# Mutating a nanobody against a Microvirga ossetica monooxygenase

The surface covered by this nanobody (VHH) was a helical stretch of the target together with the loop and strand edge beside it. It combined aromatic and small hydrophobic side chains with a few polar groups and exposed backbone. The target was an antibiotic biosynthesis monooxygenase from Microvirga ossetica, possibly one domain of the full protein. Every structure and outcome here was computed, and none was measured in a lab.

Target sequence: MYSAMALHVGLVQLGGASMAMAQDGPGKGYAQVPNGAISIVAEVRAKSGKEAELRDVTLPLVQLVRGDPKNLVYFLQENRETPGHFIFYEIFPTQADFEAHNAMPYVQEWFARLPALADGGVKVMRMEVLPGLGK

Starting nanobody: EVQLVESGGGVVQPGGSLRLSCAASGSDLRPLIMAWYRQAPGKQRELVALITSAGTIKSADSVKGRFTISRVNAKDTVYLQMNSLRPEDTALYYCYMLAIRDGRLNVYWGQGTLVTVSS

Here is the predicted structure of the unmutated complex.
Amino acid sequence: MYSAMALHVGLVQLGGASMAMAQDGPGKGYAQVPNGAISIVAEVRAKSGKEAELRDVTLPLVQLVRGDPKNLVYFLQENRETPGHFIFYEIFPTQADFEAHNAMPYVQEWFARLPALADGGVKVMRMEVLPGLGK
Amino acid sequence: EVQLVESGGGVVQPGGSLRLSCAASGSDLRPLIMAWYRQAPGKQRELVALITSAGTIKSADSVKGRFTISRVNAKDTVYLQMNSLRPEDTALYYCYMLAIRDGRLNVYWGQGTLVTVSS
Repeated sequence: MYSAMALHVGLVQLGGASMAMAQDGPGKGYAQVPNGAISIVAEVRAKSGKEAELRDVTLPLVQLVRGDPKNLVYFLQENRETPGHFIFYEIFPTQADFEAHNAMPYVQEWFARLPALADGGVKVMRMEVLPGLGK
Repeated sequence: EVQLVESGGGVVQPGGSLRLSCAASGSDLRPLIMAWYRQAPGKQRELVALITSAGTIKSADSVKGRFTISRVNAKDTVYLQMNSLRPEDTALYYCYMLAIRDGRLNVYWGQGTLVTVSS
């Protein structure tokens, strides 16, 4: 009677841990984004003389938003040639997850500060993440 | 021009009920979040309840079980049914909206409607 326990355990555990499923290969970060996820490209522009202050009140969002388990990607970017010109690149699984993100107290507080610091609110484009090859 | 118009405030005895309403007007509005905030004298403005266009609701702990937020998306209108009112609910109640208009996401506030709970 062959005991498959050693092979069974080894295959199951080794197979289950094989190659750390989220690892290896080109574009590793892309494999974690589901088809049809909502991507947000958001633009905000500091008022003249408010560039550093806008940056300072906005930077804390990065850690707070990335702590939301529904946030898949969050990059706050500042234009290298235009201080105070920011682009947010954000991905959430669904429109509802994006709306819930905007309901968080720290996002609400940021929006409350914005009229004093930025011109024209936040310009937004809501995008769908299209499927990549190999899916 | 975007405007938020609140109604339904007033004076009520403890244990009573009121229903607040807020209608948004403006061309090309896409409301994401509608909410009620309140500010009692000498206190900071605080969130009472919010509702997303998908129907997700969040409420302050102090009002859970007593206040119910709802919205009618086709009318850009949010409601707050306030039951079992207490003296500590006395405040100026503000409508809040986070909305896209002309490709821009902005916050809009109403002027407020006063709720007074007293014997």

Residues are numbered sequentially along each chain, with no antibody numbering scheme, and mutations always refer to the binder. At the start, CDR1 and CDR2 lay against the helix carrying target Glu99, Asn102 and Ala103. CDR3 covered target Gln108 and Phe111 and made backbone hydrogen bonds with target Val122 and Val124.

## 1. V107M

V107M was expected to help a great deal. In CDR3, the binder's Val107 had touched only target Phe111, while methionine reached Ala112 as well. A longer, flexible hydrophobic side chain probably covered this nonpolar patch of helix more fully. The gain came despite a lost hydrogen bond from the binder's framework Tyr37 to target Gln108, and this design became the running best.

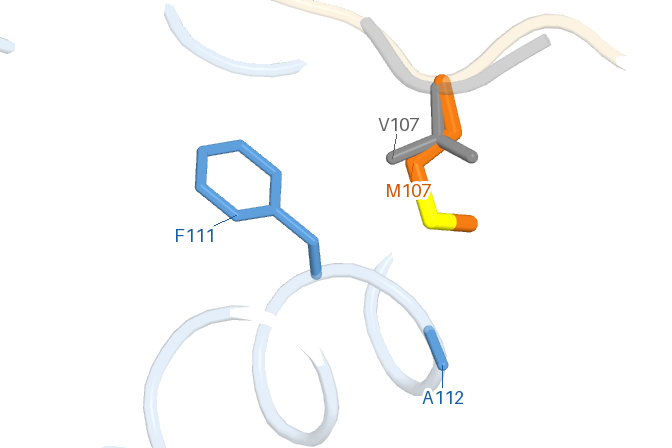
V107M beside target Phe111 and Ala112, with the old side chain gray, the new one orange and the target's residues blue. Here and below, any dashes link polar atoms that lie close in one sampled model; the text follows the consensus of the predictions, so the two can differ.

## 2. N106D

N106D left the modelled interface about as good as before. The binder's Asn106 in CDR3 only grazed target Gly120, Gly121 and Val122, and aspartate stayed just as loosely near the glycines. With so little contact, the added charge apparently mattered little. Asn106 was kept.

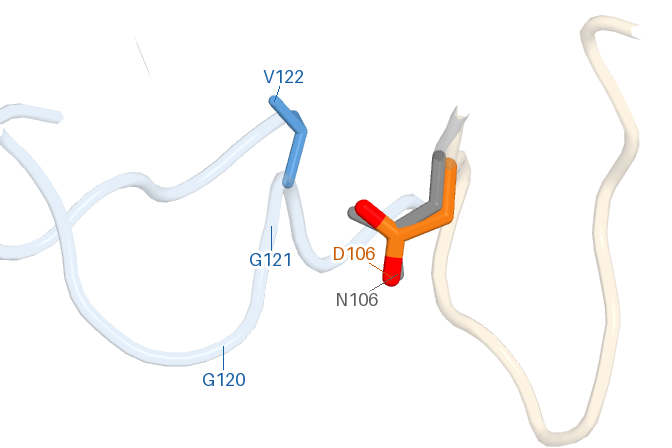
N106D near target Gly120, Gly121 and Val122.

## 3. L98F+R104Y

With L98F+R104Y, both in CDR3, the modelled interface improved. The binder's Phe98 met target Asn102 and Phe111, as leucine had. At binder position 104, arginine had hydrogen-bonded to the backbone of target Gly120 and rested against Lys123. Tyrosine gave up that bond but lay along Gly121 and Lys123.

Phenylalanine may have fitted well against the target's aromatic ring, and tyrosine removed a positive charge from beside a lysine. Neither mutation was tried alone, so the credit could not be divided. Both were carried forward.

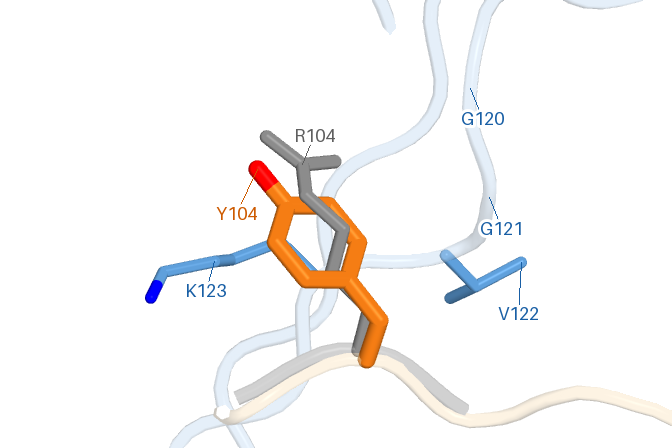
R104Y with target Gly120, Gly121, Val122 and Lys123.

## 4. L50R+I100L

L50R+I100L was predicted to be very harmful. In CDR2, the binder's Leu50 had sat against target Ala103, which arginine hardly reached. In CDR3, leucine at position 100 made firmer contact with target Val124 than isoleucine had in the running best. Binder Arg30 and Ala54 also lost contact with target Arg126 and Ala96, respectively.

A long, charged side chain facing an alanine was a plausible cause, though the change at 100 could not be cleared. Both were dropped.

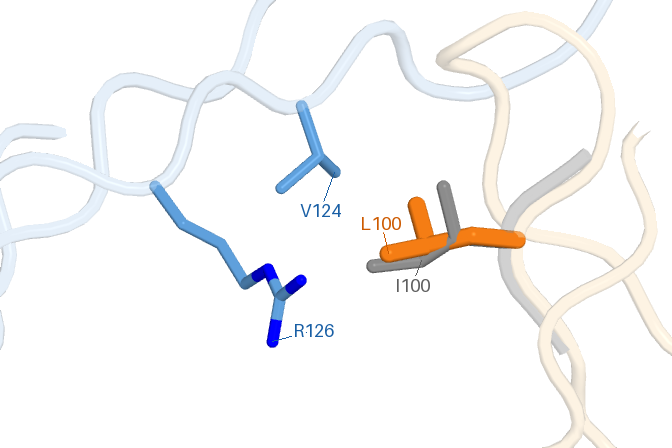
I100L beside target Val124 and Arg126.

## 5. F98Y

The modelled interface deteriorated with F98Y. The binder's Tyr98 kept the ring's contacts with target Asn102 and Phe111 and added a hydrogen bond to Asn102, while binder Ile100 settled against target Val124. These contacts did not explain the setback. Possibly the hydroxyl cost more to bury than its hydrogen bond repaid. The binder kept Phe98.

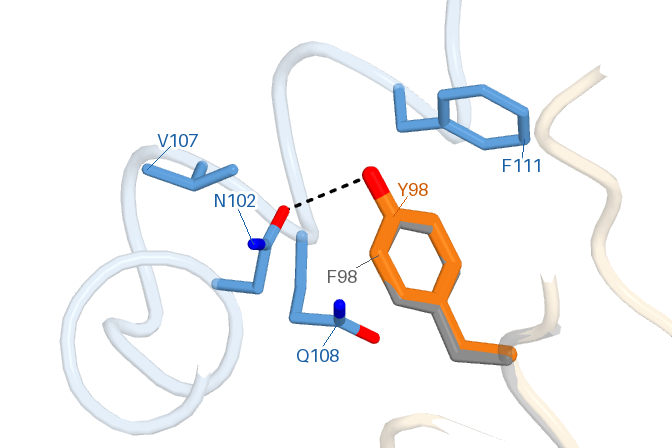
F98Y among target Asn102, Val107, Gln108 and Phe111.

## 6. M107V

M107V, a return to the starting residue, was expected to hurt badly. The binder's Met107 had covered target Phe111 and Ala112, whereas valine only brushed Phe111. This mirrored design 1 and supported the idea that the position needed hydrophobic reach. Methionine stayed.

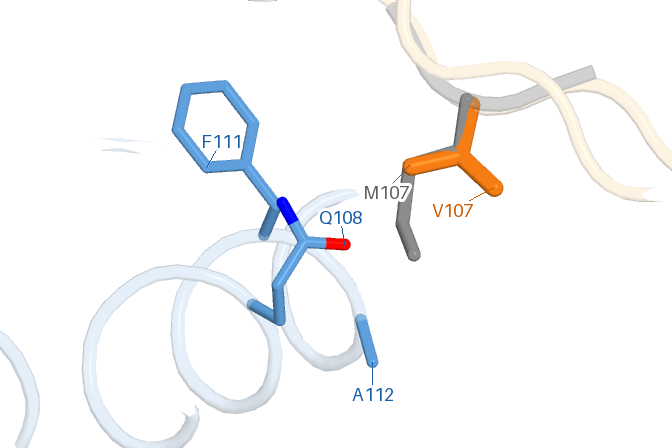
M107V with target Gln108, Phe111 and Ala112.

## 7. Y96L

Y96L caused a large deterioration in the modelled interface. The binder's Tyr96, at the base of CDR3, had both leaned on target Gln108 and hydrogen-bonded to it. Leucine, shorter and without a hydroxyl, scarcely reached it. Elsewhere, binder Leu32 gained contact with target Glu99 and binder Ala54 left target Ala96. The glutamine seemed to need a partner with length and a polar tip, and Tyr96 was retained.

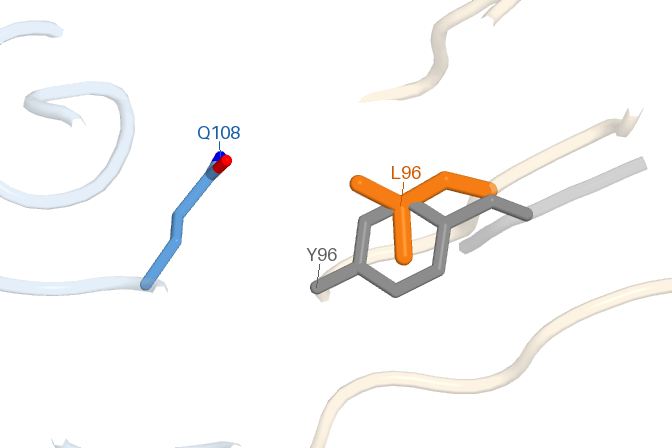
Y96L next to target Gln108.

## 8. L105Y

L105Y was predicted to be helpful. The binder's Leu105 in CDR3 had touched target Phe111 and Val124 while its backbone paired with Val122. Tyrosine preserved all of that and added side-chain contact with target Phe98 and Val122. Binder Ile100 also closed in on target Val124. The larger ring probably filled more of the hydrophobic space between helix and strand, and this became the running best.

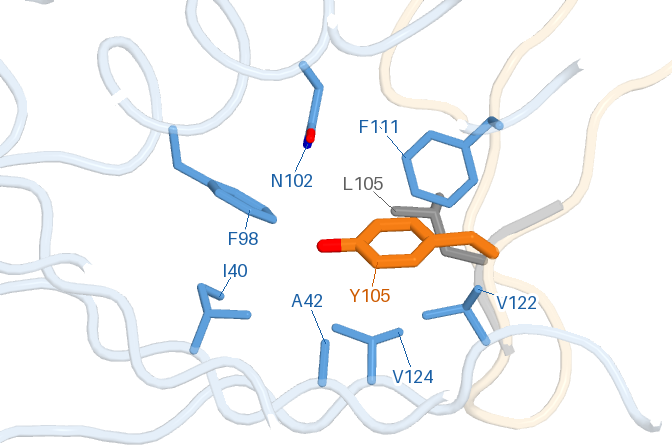
L105Y among target Ile40, Ala42, Phe98, Asn102, Phe111, Val122 and Val124.

## 9. I100Y

The modelled interface deteriorated sharply with I100Y. The binder's Ile100 had rested on target Val124, but tyrosine only skimmed Val124 and Arg126. Binder Tyr105 lost its side-chain contact with target Val122, and binder Leu32 replaced Thr52 in packing against target Glu99. The ring may have been too bulky to sit against the strand without disturbing its neighbours. The mutation was discarded.

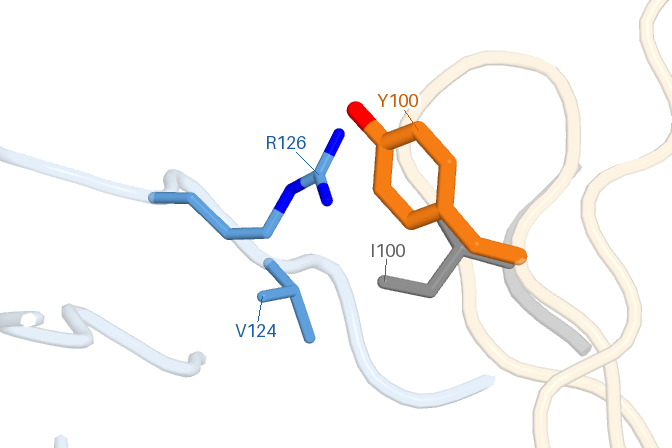
I100Y near target Val124 and Arg126.

## 10. A54T

A54T was predicted to be harmless, with no clear benefit. In CDR2, the binder's Ala54 touched target Ala96 and made a backbone hydrogen bond to Glu99. Threonine kept both and added a side-chain hydrogen bond to Glu99. That glutamate already had partners in CDR2, so another may have been worth little. Alanine remained.

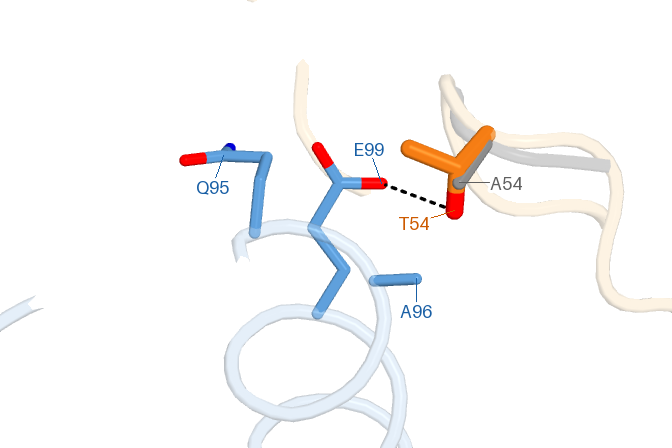
A54T with target Gln95, Ala96 and Glu99.

## 11. G103M

G103M was expected neither to help nor to hurt. The backbone hydrogen bond between binder position 103 in CDR3 and target Val124 survived, and methionine added contact with target Met125. The position seemed to contribute mainly through its backbone. The running best kept glycine.

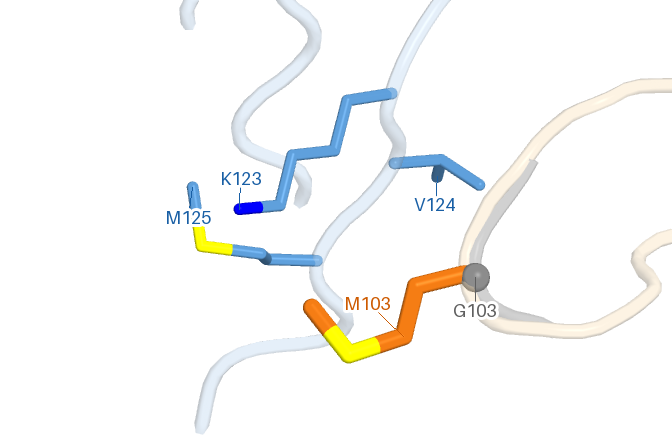
G103M alongside target Lys123, Val124 and Met125.

## 12. L50E+K58Y

L50E+K58Y, both in CDR2, was expected to hurt. Glutamate largely lost the contact that binder Leu50 had made with target Ala103. The binder's Lys58 had been at the fringe of target Ala103 and Met104, and tyrosine found no lasting partner. Together with design 4, this suggested that either charge suited position 50 poorly, although both designs included a second mutation. Neither change was kept.

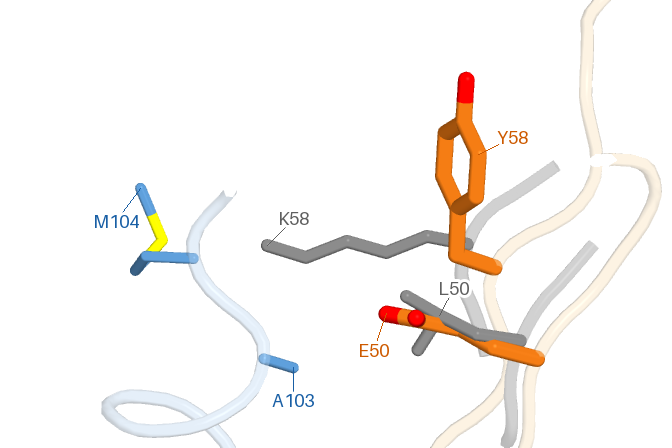
L50E+K58Y near target Ala103 and Met104.

## 13. I100S

I100S was predicted to be harmful. Serine lost binder Ile100's contact with target Val124 and found no replacement. CDR2 loosened too: Thr52 no longer pressed against target Glu99, Ser53 lost its backbone hydrogen bond to it, and Ala54 left target Ala96. With both serine and tyrosine faring worse, a medium-sized hydrophobic residue looked the best match for the target's valine. Isoleucine stayed.

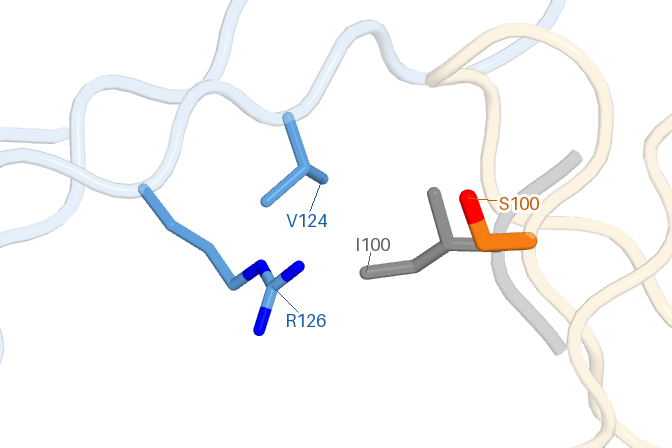
I100S near target Val124 and Arg126.

## 14. Y96S+Y104F

Under Y96S+Y104F, the modelled interface deteriorated. Serine gave up binder Tyr96's hydrogen bond and packing with target Gln108. Binder Tyr104 had by now spanned target Gly121, Val122 and Lys123, while phenylalanine held only Lys123. In CDR2, Lys58 gained contact with target Pro105, but Leu50 left target Ala103, Thr52 lost its packing against target Glu99, and Ser53 lost its backbone bond to it.

The loss at Gln108 echoed design 7, but the effect of removing the hydroxyl at 104 could not be separated. Both tyrosines were retained.

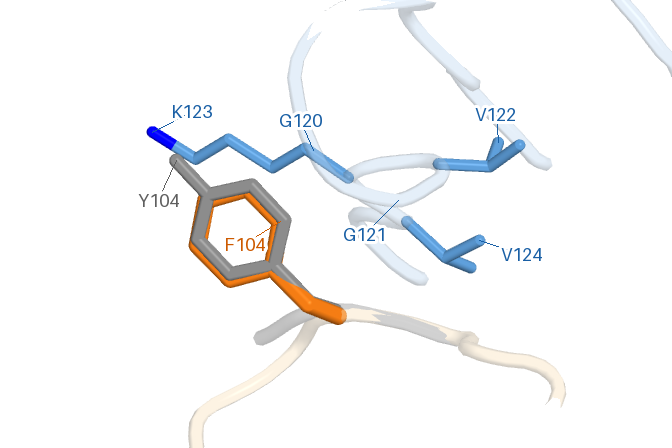
Y104F along target Gly120, Gly121, Val122, Lys123 and Val124.

## 15. I33L

I33L improved the modelled interface. In CDR1, the binder's Ile33 had touched target Asn102 and Ala103, while leucine touched only Ala103. Binder Ser53 also lost its side-chain hydrogen bond to target Glu99. The contacts did not account for the gain, though leucine's different branching may have sat more easily against the helix. This design became the running best.

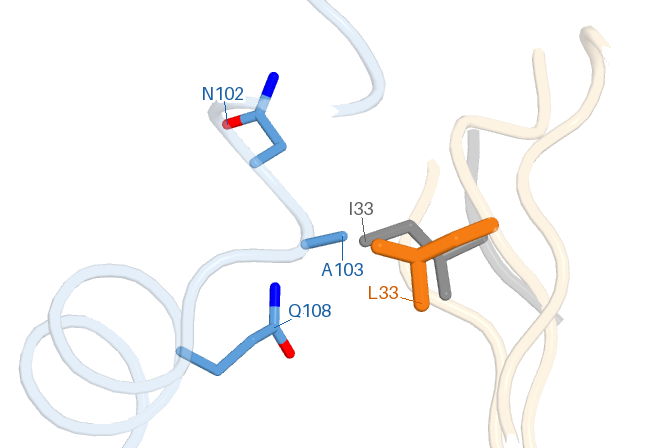
I33L with target Asn102, Ala103 and Gln108.

## 16. Y105H

Y105H was expected to hurt severely. Histidine kept binder Tyr105's backbone bond with target Val122 and its contacts with Phe111, Val122 and Val124, but no longer reached target Phe98. Leucine had also missed that residue and had also fared worse than tyrosine. Histidine's polarity may have been a further drawback in such hydrophobic surroundings. Tyr105 stayed.

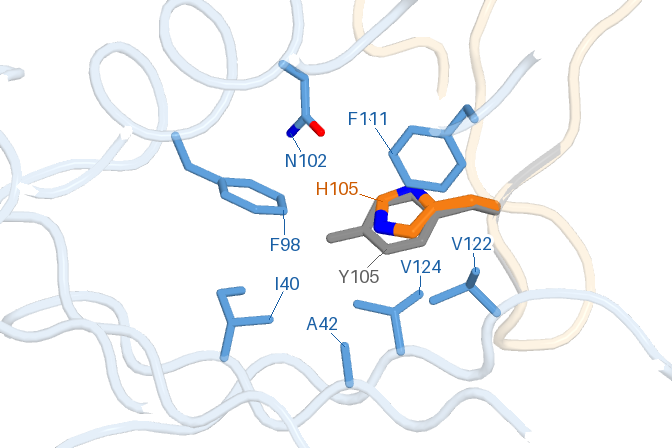
Y105H among target Ile40, Ala42, Phe98, Asn102, Phe111, Val122 and Val124.

## 17. Y96L+F98T

Y96L+F98T was predicted to be harmful. Leucine again lost binder Tyr96's hold on target Gln108, and threonine abandoned the contacts of binder Phe98 with target Asn102 and Phe111.

The binder also shifted on the target. Its Leu32 and Leu33 moved against target Glu99, and its Tyr37 hydrogen-bonded to the backbone of target Ala103. Meanwhile binder Leu32, Leu50 and Ala54 parted from target Phe98, Ala103 and Ala96, respectively. Removing both rings probably unseated CDR3, but the share due to F98T was unclear because Y96L had already hurt alone. Neither was kept.

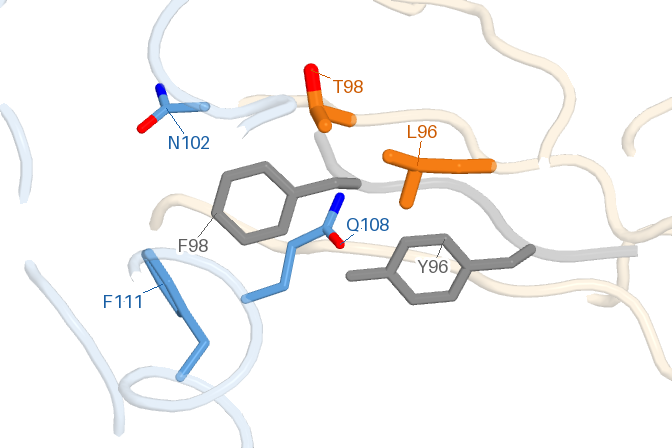
Y96L+F98T with target Asn102, Gln108 and Phe111.

## The best design and what the target favored

The overall best was design 15, carrying I33L+L98F+R104Y+L105Y+V107M. Its modelled interface was far better than the starting one and was predicted with confidence.

Final nanobody: EVQLVESGGGVVQPGGSLRLSCAASGSDLRPLLMAWYRQAPGKQRELVALITSAGTIKSADSVKGRFTISRVNAKDTVYLQMNSLRPEDTALYYCYMFAIRDGYYNMYWGQGTLVTVSS

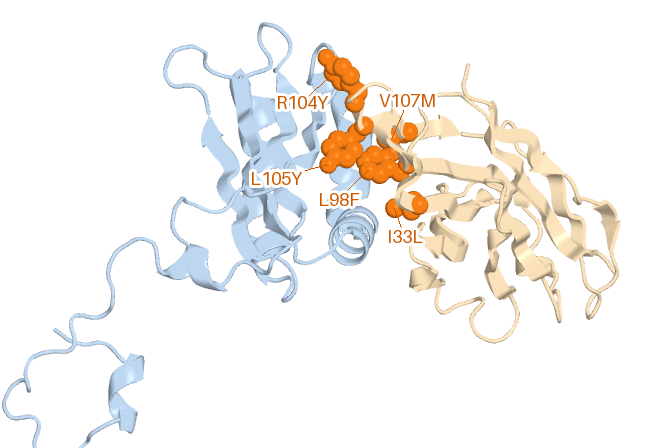
The whole final complex, with the target pale blue, the binder pale orange and the side chains that differ from the start as orange spheres.

The predictions favored broad hydrophobic coverage of target Phe111 and its neighbours by CDR3. The clearest preferences were methionine at binder position 107, reaching target Ala112, and tyrosine at 105, reaching target Phe98. They also favored tyrosine at 96 to hydrogen-bond with target Gln108, isoleucine at 100 against target Val124, and phenylalanine over tyrosine at 98. Tyrosine at 104 suited the target's loop and strand edge, though it was only changed alongside other mutations.

Around that core, the favored design kept CDR3's backbone pairing with target Val122 and Val124, CDR2's backbone bonds to target Glu99, and leucines at binder positions 33 and 50 against target Ala103. Positions 54, 103 and 106 tolerated the substitutions tried, without gain.

The predictions argued against shortening the side chains at 96 or 107, histidine at 105, a bulky ring or small polar residue at 100 and, less certainly, charge at 50. An extra hydrogen bond, as offered at 54 and 98, was not enough to improve the modelled interface.